# Side-chain replacements in a minibinder for a DUF3284 protein

The target was a DUF3284 domain-containing protein from Lactobacillaceae.

Target sequence: MKLILKIAVPADYFFRRIIESSLYDIEQQTGKKLNPNQLNGYTFKRKNSNGVVSRMTITAYQPNKKYAYHMHTGRNDYDVVYNIESLENETMNLTYEETIKGSSAKVNANNHVSGFLVGWFRKRRFKKMKRQMESDYNRQETSKN

Starting binder sequence: VKLTPEQRRLFLRLLAEEGGDPNAYEEMVAAIHEASGEPPEEAEGQFDTFTPEQAAGIAASLRYMLDQPGVDSPNLKRLLELYENQ

Folding the sequences together gives this model.
Amino acid sequence: MKLILKIAVPADYFFRRIIESSLYDIEQQTGKKLNPNQLNGYTFKRKNSNGVVSRMTITAYQPNKKYAYHMHTGRNDYDVVYNIESLENETMNLTYEETIKGSSAKVNANNHVSGFLVGWFRKRRFKKMKRQMESDYNRQETSKN
Amino acid sequence: VKLTPEQRRLFLRLLAEEGGDPNAYEEMVAAIHEASGEPPEEAEGQFDTFTPEQAAGIAASLRYMLDQPGVDSPNLKRLLELYENQ
Repeated sequence: MKLILKIAVPADYFFRRIIESSLYDIEQQTGKKLNPNQLNGYTFKRKNSNGVVSRMTITAYQPNKKYAYHMHTGRNDYDVVYNIESLENETMNLTYEETIKGSSAKVNANNHVSGFLVGWFRKRRFKKMKRQMESDYNRQETSKN
Repeated sequence: VKLTPEQRRLFLRLLAEEGGDPNAYEEMVAAIHEASGEPPEEAEGQFDTFTPEQAAGIAASLRYMLDQPGVDSPNLKRLLELYENQ
């Protein structure tokens, strides 16, 4: 699956926010405070809010350009890629790619209701992220005085 | 899965609220009616009664949502419990 959004923030702002979120998640799950340069290849266990344990590996780290991870939950394998392209006037393009393998991927592929729900959820989640990211950036820039 | 029509409508509202847009419920209902290709009266009934296969698909979708990093939703967890008891 691929999703493309134009986001009205600089690429370095977006990348920093994503990396800060990942470093925060790693610290909450493991107790370790990593530097960003320690992320590439880093593997850790995480627990979702429903108690499901997964193993996450950071598979790509290219500042302001690419961030990717693999997540194994026992039922599914997820490959997620964020590709970032800087544009003019403090804007960027995000290309989000997700590949799902496993038993839940089969059920979603063969079920029109589940395929719609997953697609709808993903689209809404990224639109919400875009709005929040843009709002936070504008607020930050205003408060620099 | 034997949820009442009201409980199914509550499901869609809770899911839409998790998306952060109060108008998303009506959009979701309209989109499902359009995607089903059914007459409006028959398409309306699709949310009132789910087959076992549809219920399994809903549960799989809820597991997908809860797997996503940063998702912490008591509503999604409660909904998954309803559909996992199939």

The structures and binding effects described here, however plausible, were computed predictions and not measurements.

## G19L

The first candidate placed leucine at G19, in binder helix 1, where glycine only grazed target R124 and K128. Relative to the starting baseline, G19L left the predicted association essentially unaltered. The leucine rested on target W120, while binder I58 lost its packing on target L117. The gain may have been offset by the loss, and the replacement was not kept.

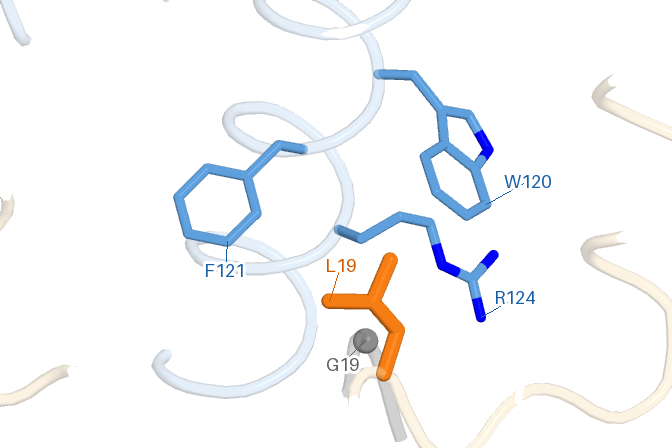
G19L near target W120, F121 and R124, with the old side chain gray, the new one orange and target residues blue, as in all close-ups. Each close-up shows one of several predicted models, with close polar atoms joined by dashes; the text goes by what most predictions agree on, which may be fewer bonds.

## I32F

Binder I32, in helix 2, made only marginal contact with target F116. With phenylalanine in its place, the binder was predicted to bind much as before. The ring packed against target V113 and F116, and the backbones of binder G19 and A35 formed hydrogen bonds to target R124 and H112, respectively. These additions brought no evident benefit, and the baseline stood.

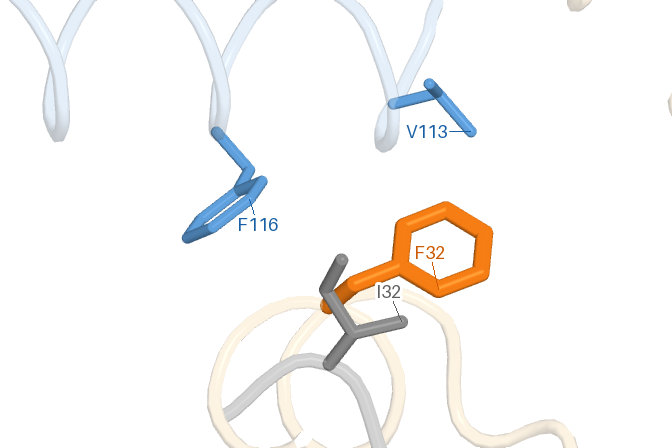
I32F beside target V113 and F116.

## A31I

Binder A31, also in helix 2, lay against target F116. Under A31I, computed affinity held steady. Isoleucine reached target W120 as well as F116; binder E27 gained a hydrogen bond to W120, and binder A35 met target V113. This aromatic patch apparently accepted a somewhat larger hydrophobic group without rewarding it, so alanine stayed.

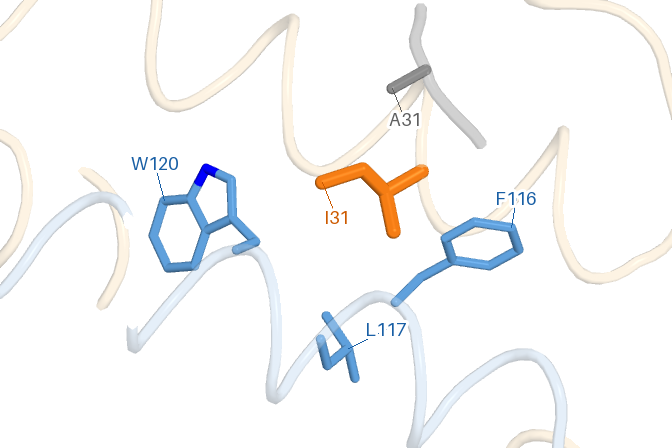
A31I with target F116, L117 and W120.

## G57S and Y64W

Both replacements fell in binder helix 4. G57 brushed target N111 and S114. Y64 packed among target strand residues Y78, E98 and I100 and helical residues V118 and F121, and hydrogen-bonded to E98 and R122.

Relative to the baseline, the pair weakened the predicted association, and it was dropped. No reliable bound arrangement emerged. Tryptophan is bulkier than tyrosine and lacks its hydroxyl, while serine adds a side chain where there had been none. Either could have spoiled the fit.

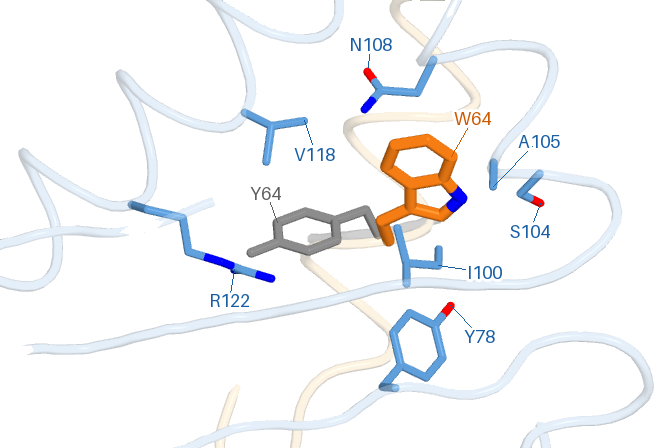
Y64W among target residues including Y78, I100, V118 and R122.

## G57M and P69E

This candidate put methionine at binder G57, next to target N111 and S114, and glutamate at P69, in the loop after helix 4. The proline had packed on target Y69, with its backbone hydrogen-bonded to target R125.

With both in place, the binder was predicted to bind far more loosely, and neither was retained. Its placement on the target was uncertain. Crowding at position 57 or a less rigid loop could have been responsible, but the effects could not be separated.

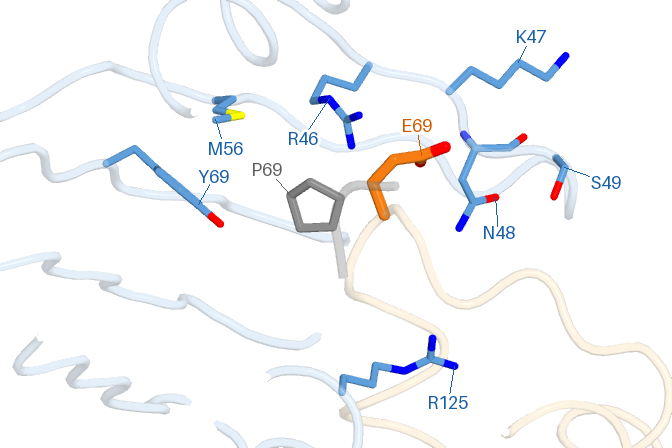
P69E amid target residues including N48, S49, Y69 and R125.

## K77L

Binder K77, in helix 5, lay against target loop residues S49 and N50 and hydrogen-bonded to the S49 backbone. Under K77L, predicted affinity hardly moved. Leucine kept only the N50 contact. Elsewhere, binder D67 gained packing on target T73, and binder S61 lost its hydrogen bond to the target S114 backbone. The lysine's hydrogen bond seemed dispensable, perhaps because water competes well for such groups, but the baseline was left unchanged.

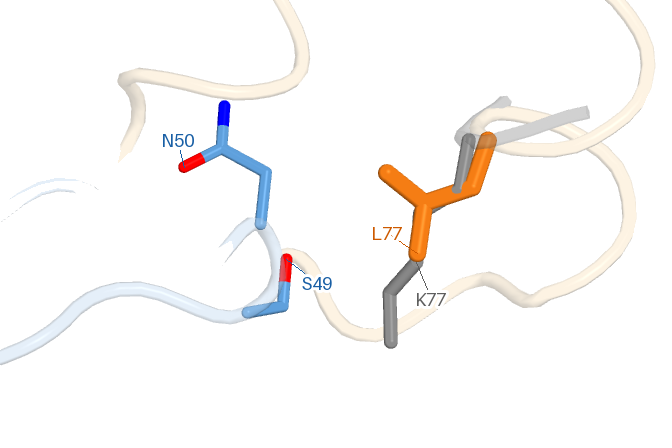
K77L next to target S49 and N50.

## A16K

Binder A16, in helix 1, had no persistent contact with the target. Relative to the baseline, A16K did not appreciably alter the modelled association. Lysine found no lasting partner either, although binder R63 gained packing on target R75 and binder M28 lost it on target W120. The position probably lay outside the working interface, and the replacement was set aside.

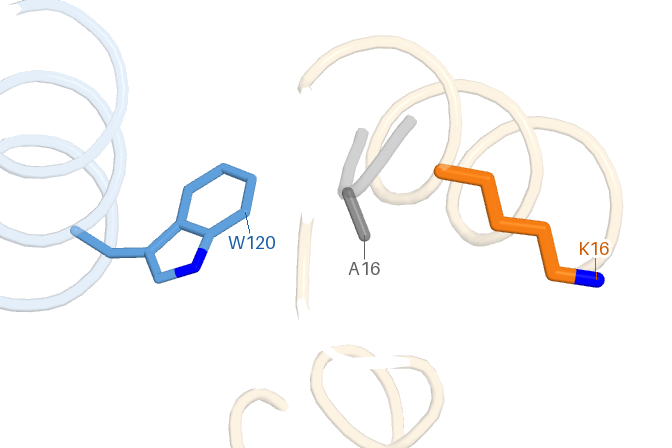
A16K shown with target W120.

## M65Q

Binder M65, in helix 4, packed against the ring of target F121. Once glutamine took its place, the binder was expected to bind more loosely, so methionine was kept. The complex could not be modelled with confidence. The two side chains are similar in length, which pointed to polarity as the likely cause: an amide is costly to strip of water against a nonpolar surface.

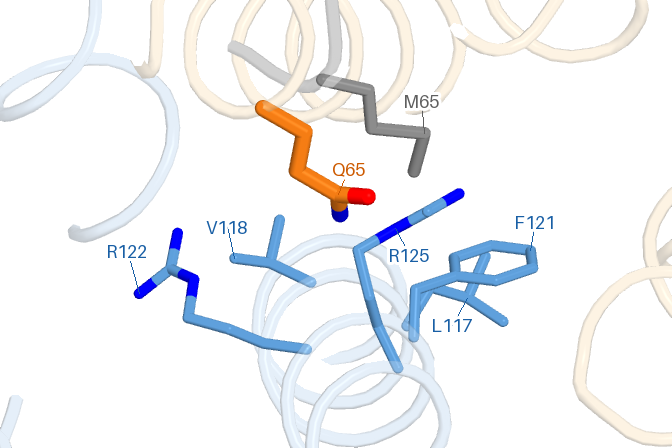
M65Q among target L117, V118, F121, R122 and R125.

## S61L and Q68R

Binder S61, in helix 4, touched target L117 and hydrogen-bonded to the target S114 backbone. Q68, in the following loop, only skimmed target Y78, E98 and F121. Under the two replacements, predicted affinity rose sharply, and this candidate became the baseline.

L61 packed on target L117 and F121, while R68 lay against target Y78 and formed a salt bridge with E98. Binder E18, A31 and A35 gained packing on target F121, W120 and V113, respectively, and binder I58 lost it on L117. Both replacements made chemical sense, with leucine covering a hydrophobic surface and arginine meeting a carboxylate, but this comparison could not divide the credit.

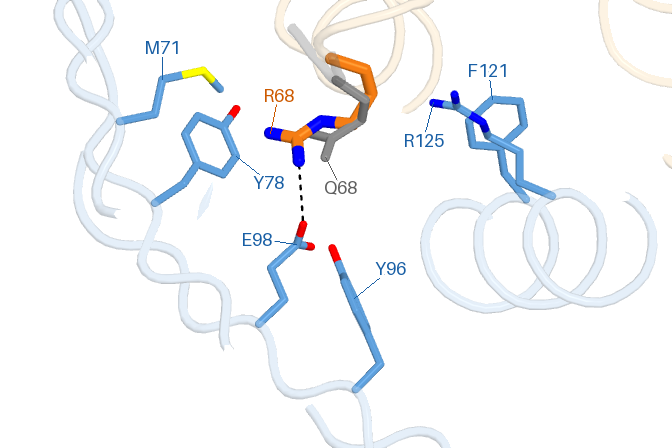
Q68R with target residues including Y78, E98 and F121.

## E34A and R68Q

Binder E34, in helix 2, rested on target F116, and R68 held its new contacts with target Y78 and E98. Relative to the new baseline, E34A with R68Q left the predicted association about the same. Alanine made no consistent contact, and glutamine only grazed target Y78, E98 and R125.

The salt bridge could thus be removed at little apparent cost. This suggested that L61 had supplied most of the preceding gain, although compensation by E34A could not be excluded. The baseline retained E34 and R68.

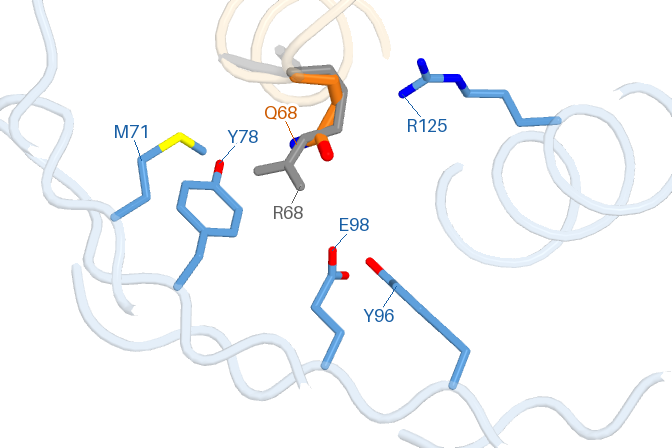
R68Q near target M71, Y78, Y96, E98 and R125.

## R63E and D72H

Binder R63, in helix 4, packed against target R75 despite their like charges. D72, in the following loop, touched and hydrogen-bonded to target S49. With R63E and D72H installed, the binder was predicted to bind more loosely, and the pair was discarded.

Glutamate scarcely reached R75, and histidine had no steady partner. Binder L66 lost contact with target V52, though binder Y64 gained packing on target R122 and binder R68 engaged target Y69 and M71. The charge reversal had produced no salt bridge, and the lost contacts may have outweighed the new ones.

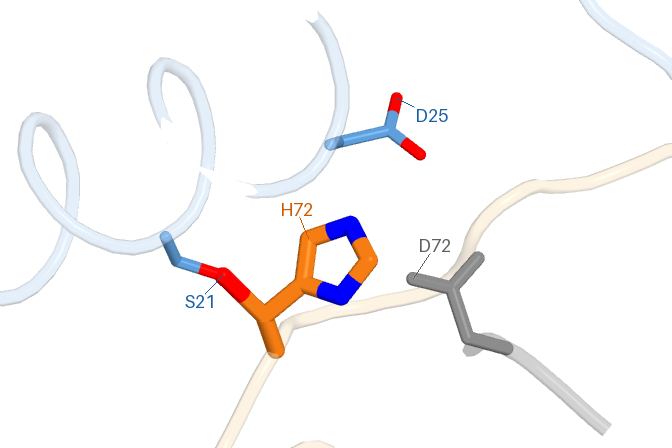
D72H with target S21 and D25, the old binder laid onto the new pose.

## Y64I

Binder Y64 sat between the target's strands and helical surface, packing on Y78, E98, I100, V118 and F121 and hydrogen-bonding to E98 and R122. Under Y64I alone, computed affinity fell steeply, and tyrosine was retained. No dependable docking geometry was found. Isoleucine is hydrophobic but offers neither the ring's reach nor its hydroxyl. Together with the earlier tryptophan candidate, this suggested a pocket suited to tyrosine's particular shape and polar tip.

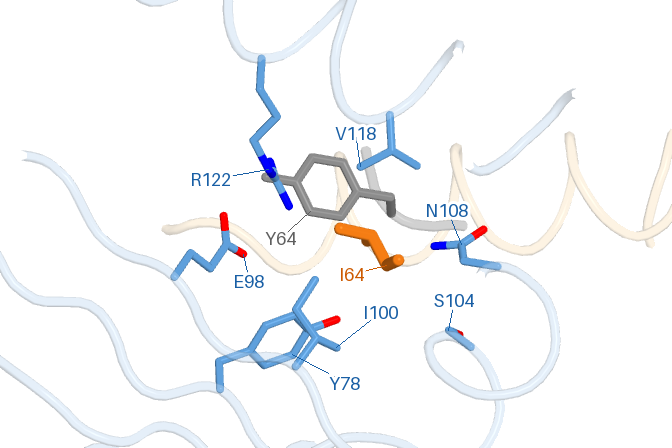
Y64I among target residues including Y78, E98, I100, V118 and R122.

## A56G and D67P

Within binder helix 4, A56 lightly touched target N111, while D67 packed on target T73 and Y78 and hydrogen-bonded to N76 and Y78. Relative to the baseline, A56G with D67P weakened the predicted association, and neither was carried forward.

Glycine still only brushed N111. Proline packed on target M71 and T73 without the aspartate's hydrogen bonds, and binder Y64 lost its packing on target Y78. Those losses offered one explanation, though both new residues also tend to destabilize helices.

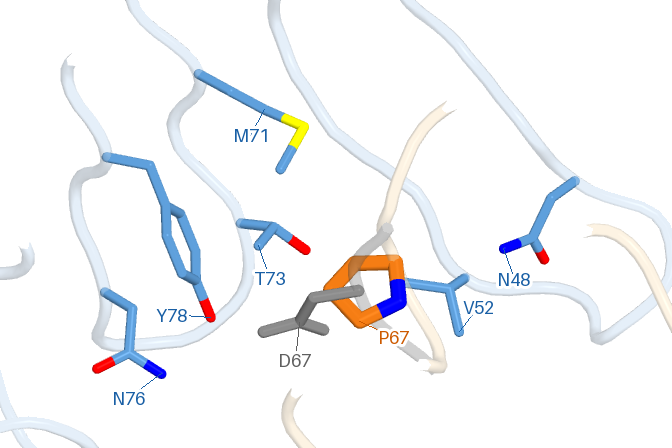
D67P with target N48, V52, M71, T73, N76 and Y78.

## E18P

Binder E18, in helix 1, packed on target F121 and hydrogen-bonded through its backbone to target K128. Once proline was introduced, the binder was predicted to bind much more loosely, so the baseline stood. The model gave no trustworthy pose. Proline lacks an amide hydrogen and restricts the backbone, so it may have distorted the helix where it met K128.

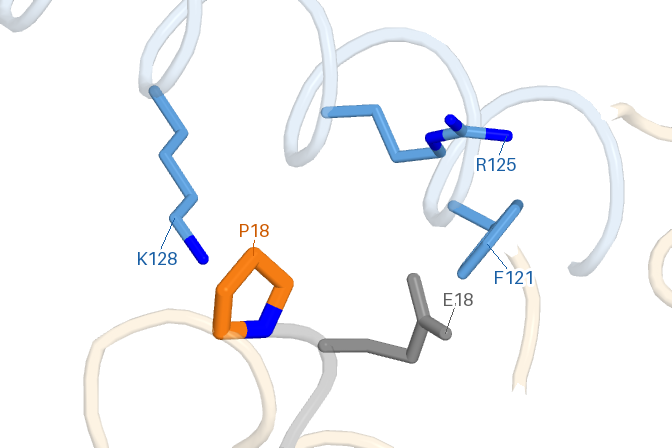
E18P near target F121, R125 and K128, the variant laid onto the earlier design's pose.

## D67R

This candidate changed only binder D67, the hydrogen-bonding partner of target N76 and Y78, which also touched T73. Under D67R, predicted affinity dropped markedly, and aspartate stayed. The binder's position could not be established. Arginine is much longer and oppositely charged and, like proline, cannot reproduce a carboxylate's hydrogen bonds. Both candidates were consistent with a need for a short acceptor here.

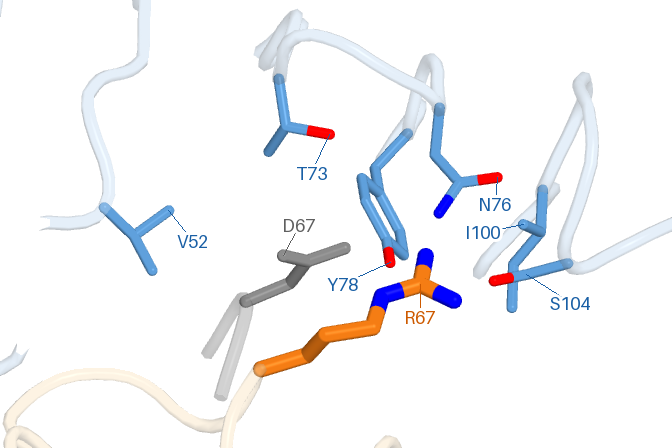
D67R with target residues including T73, N76 and Y78, the variant laid onto the earlier design's pose.

## A31W

In the current baseline, binder A31 touched both target F116 and W120. Relative to that baseline, A31W greatly weakened the modelled association, and it was not kept. Tryptophan packed on the same residues, while binder A24 met target W120, binder M28 met target L117, and the binder S73 backbone hydrogen-bonded to target N50. These contacts did not explain the decline. Since isoleucine had been tolerated in the starting design, the indole may have exceeded the available room.

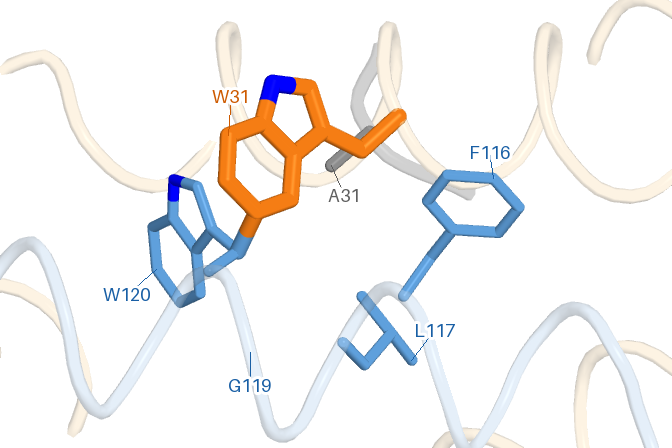
A31W against target F116, L117, G119 and W120.

## G57T

Binder G57 lay in glancing contact with target N111, V113, S114 and L117. With threonine as the sole replacement, the binder was expected to bind far more loosely, and glycine remained. No convincing complex was obtained. Serine and methionine had also fared poorly here, though each alongside another replacement. The simplest inference was that helix 4 passed too close to the target to accommodate these side chains.

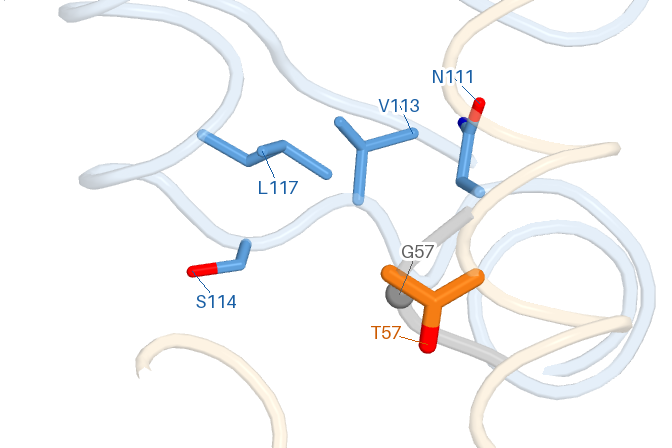
G57T facing target N111, V113, S114 and L117.

## G19L with L61 and R68

Binder G19 still only grazed target R124 and K128, but the baseline now carried L61 and R68. Under G19L, predicted affinity went up, and the candidate became the baseline.

Leucine packed on target W120, F121, R124 and R125, while binder E18 gave up its contact with F121. In the starting design, the same leucine had reached only W120. The intervening replacements may have seated the binder so that L19 could join L61 and M65 around F121, showing how a replacement's value can depend on its surroundings.

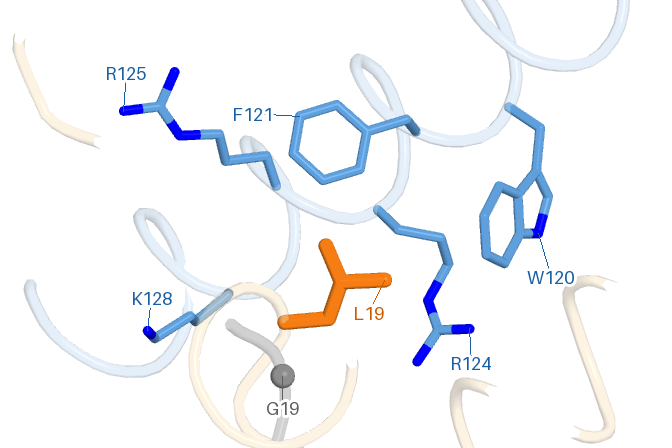
G19L among target W120, F121, R124, R125 and K128.

## The resulting design

The best design carried G19L, S61L and Q68R. It was predicted to bind far better than the starting binder, with a confidently modelled interface.

Final binder sequence: VKLTPEQRRLFLRLLAEELGDPNAYEEMVAAIHEASGEPPEEAEGQFDTFTPEQAAGIAALLRYMLDRPGVDSPNLKRLLELYENQ

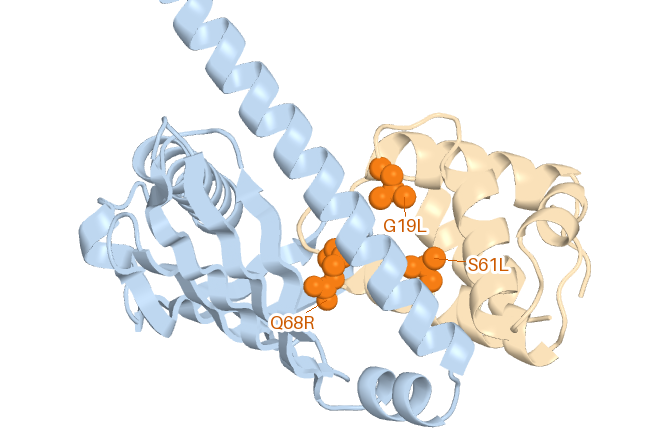
The whole final complex, with the target pale blue, the binder pale orange and side chains that differ from the start as orange spheres.

## What the target wants from a binder

The predictions favored hydrophobic coverage of target L117, W120 and F121, supplied by binder L61, M65 and, in that setting, L19. They also favored tyrosine at binder position 64, packed between strands and helix and hydrogen-bonded to target E98 and R122, and aspartate at 67, facing target T73, N76 and Y78. Binder position 57 was best left as glycine, and position 31 as alanine or another modest nonpolar residue. The R68 salt bridge and K77 hydrogen bond appeared optional, and extra bulk at 32 brought no clear return.

The predictions argued against added side chains at binder position 57, tryptophan at 31, proline at 18, a polar amide at 65, and the loss of Y64 or D67. Additional contacts alone were a poor guide, and the modelled gains came with leucines placed against the hydrophobic surface around target F121.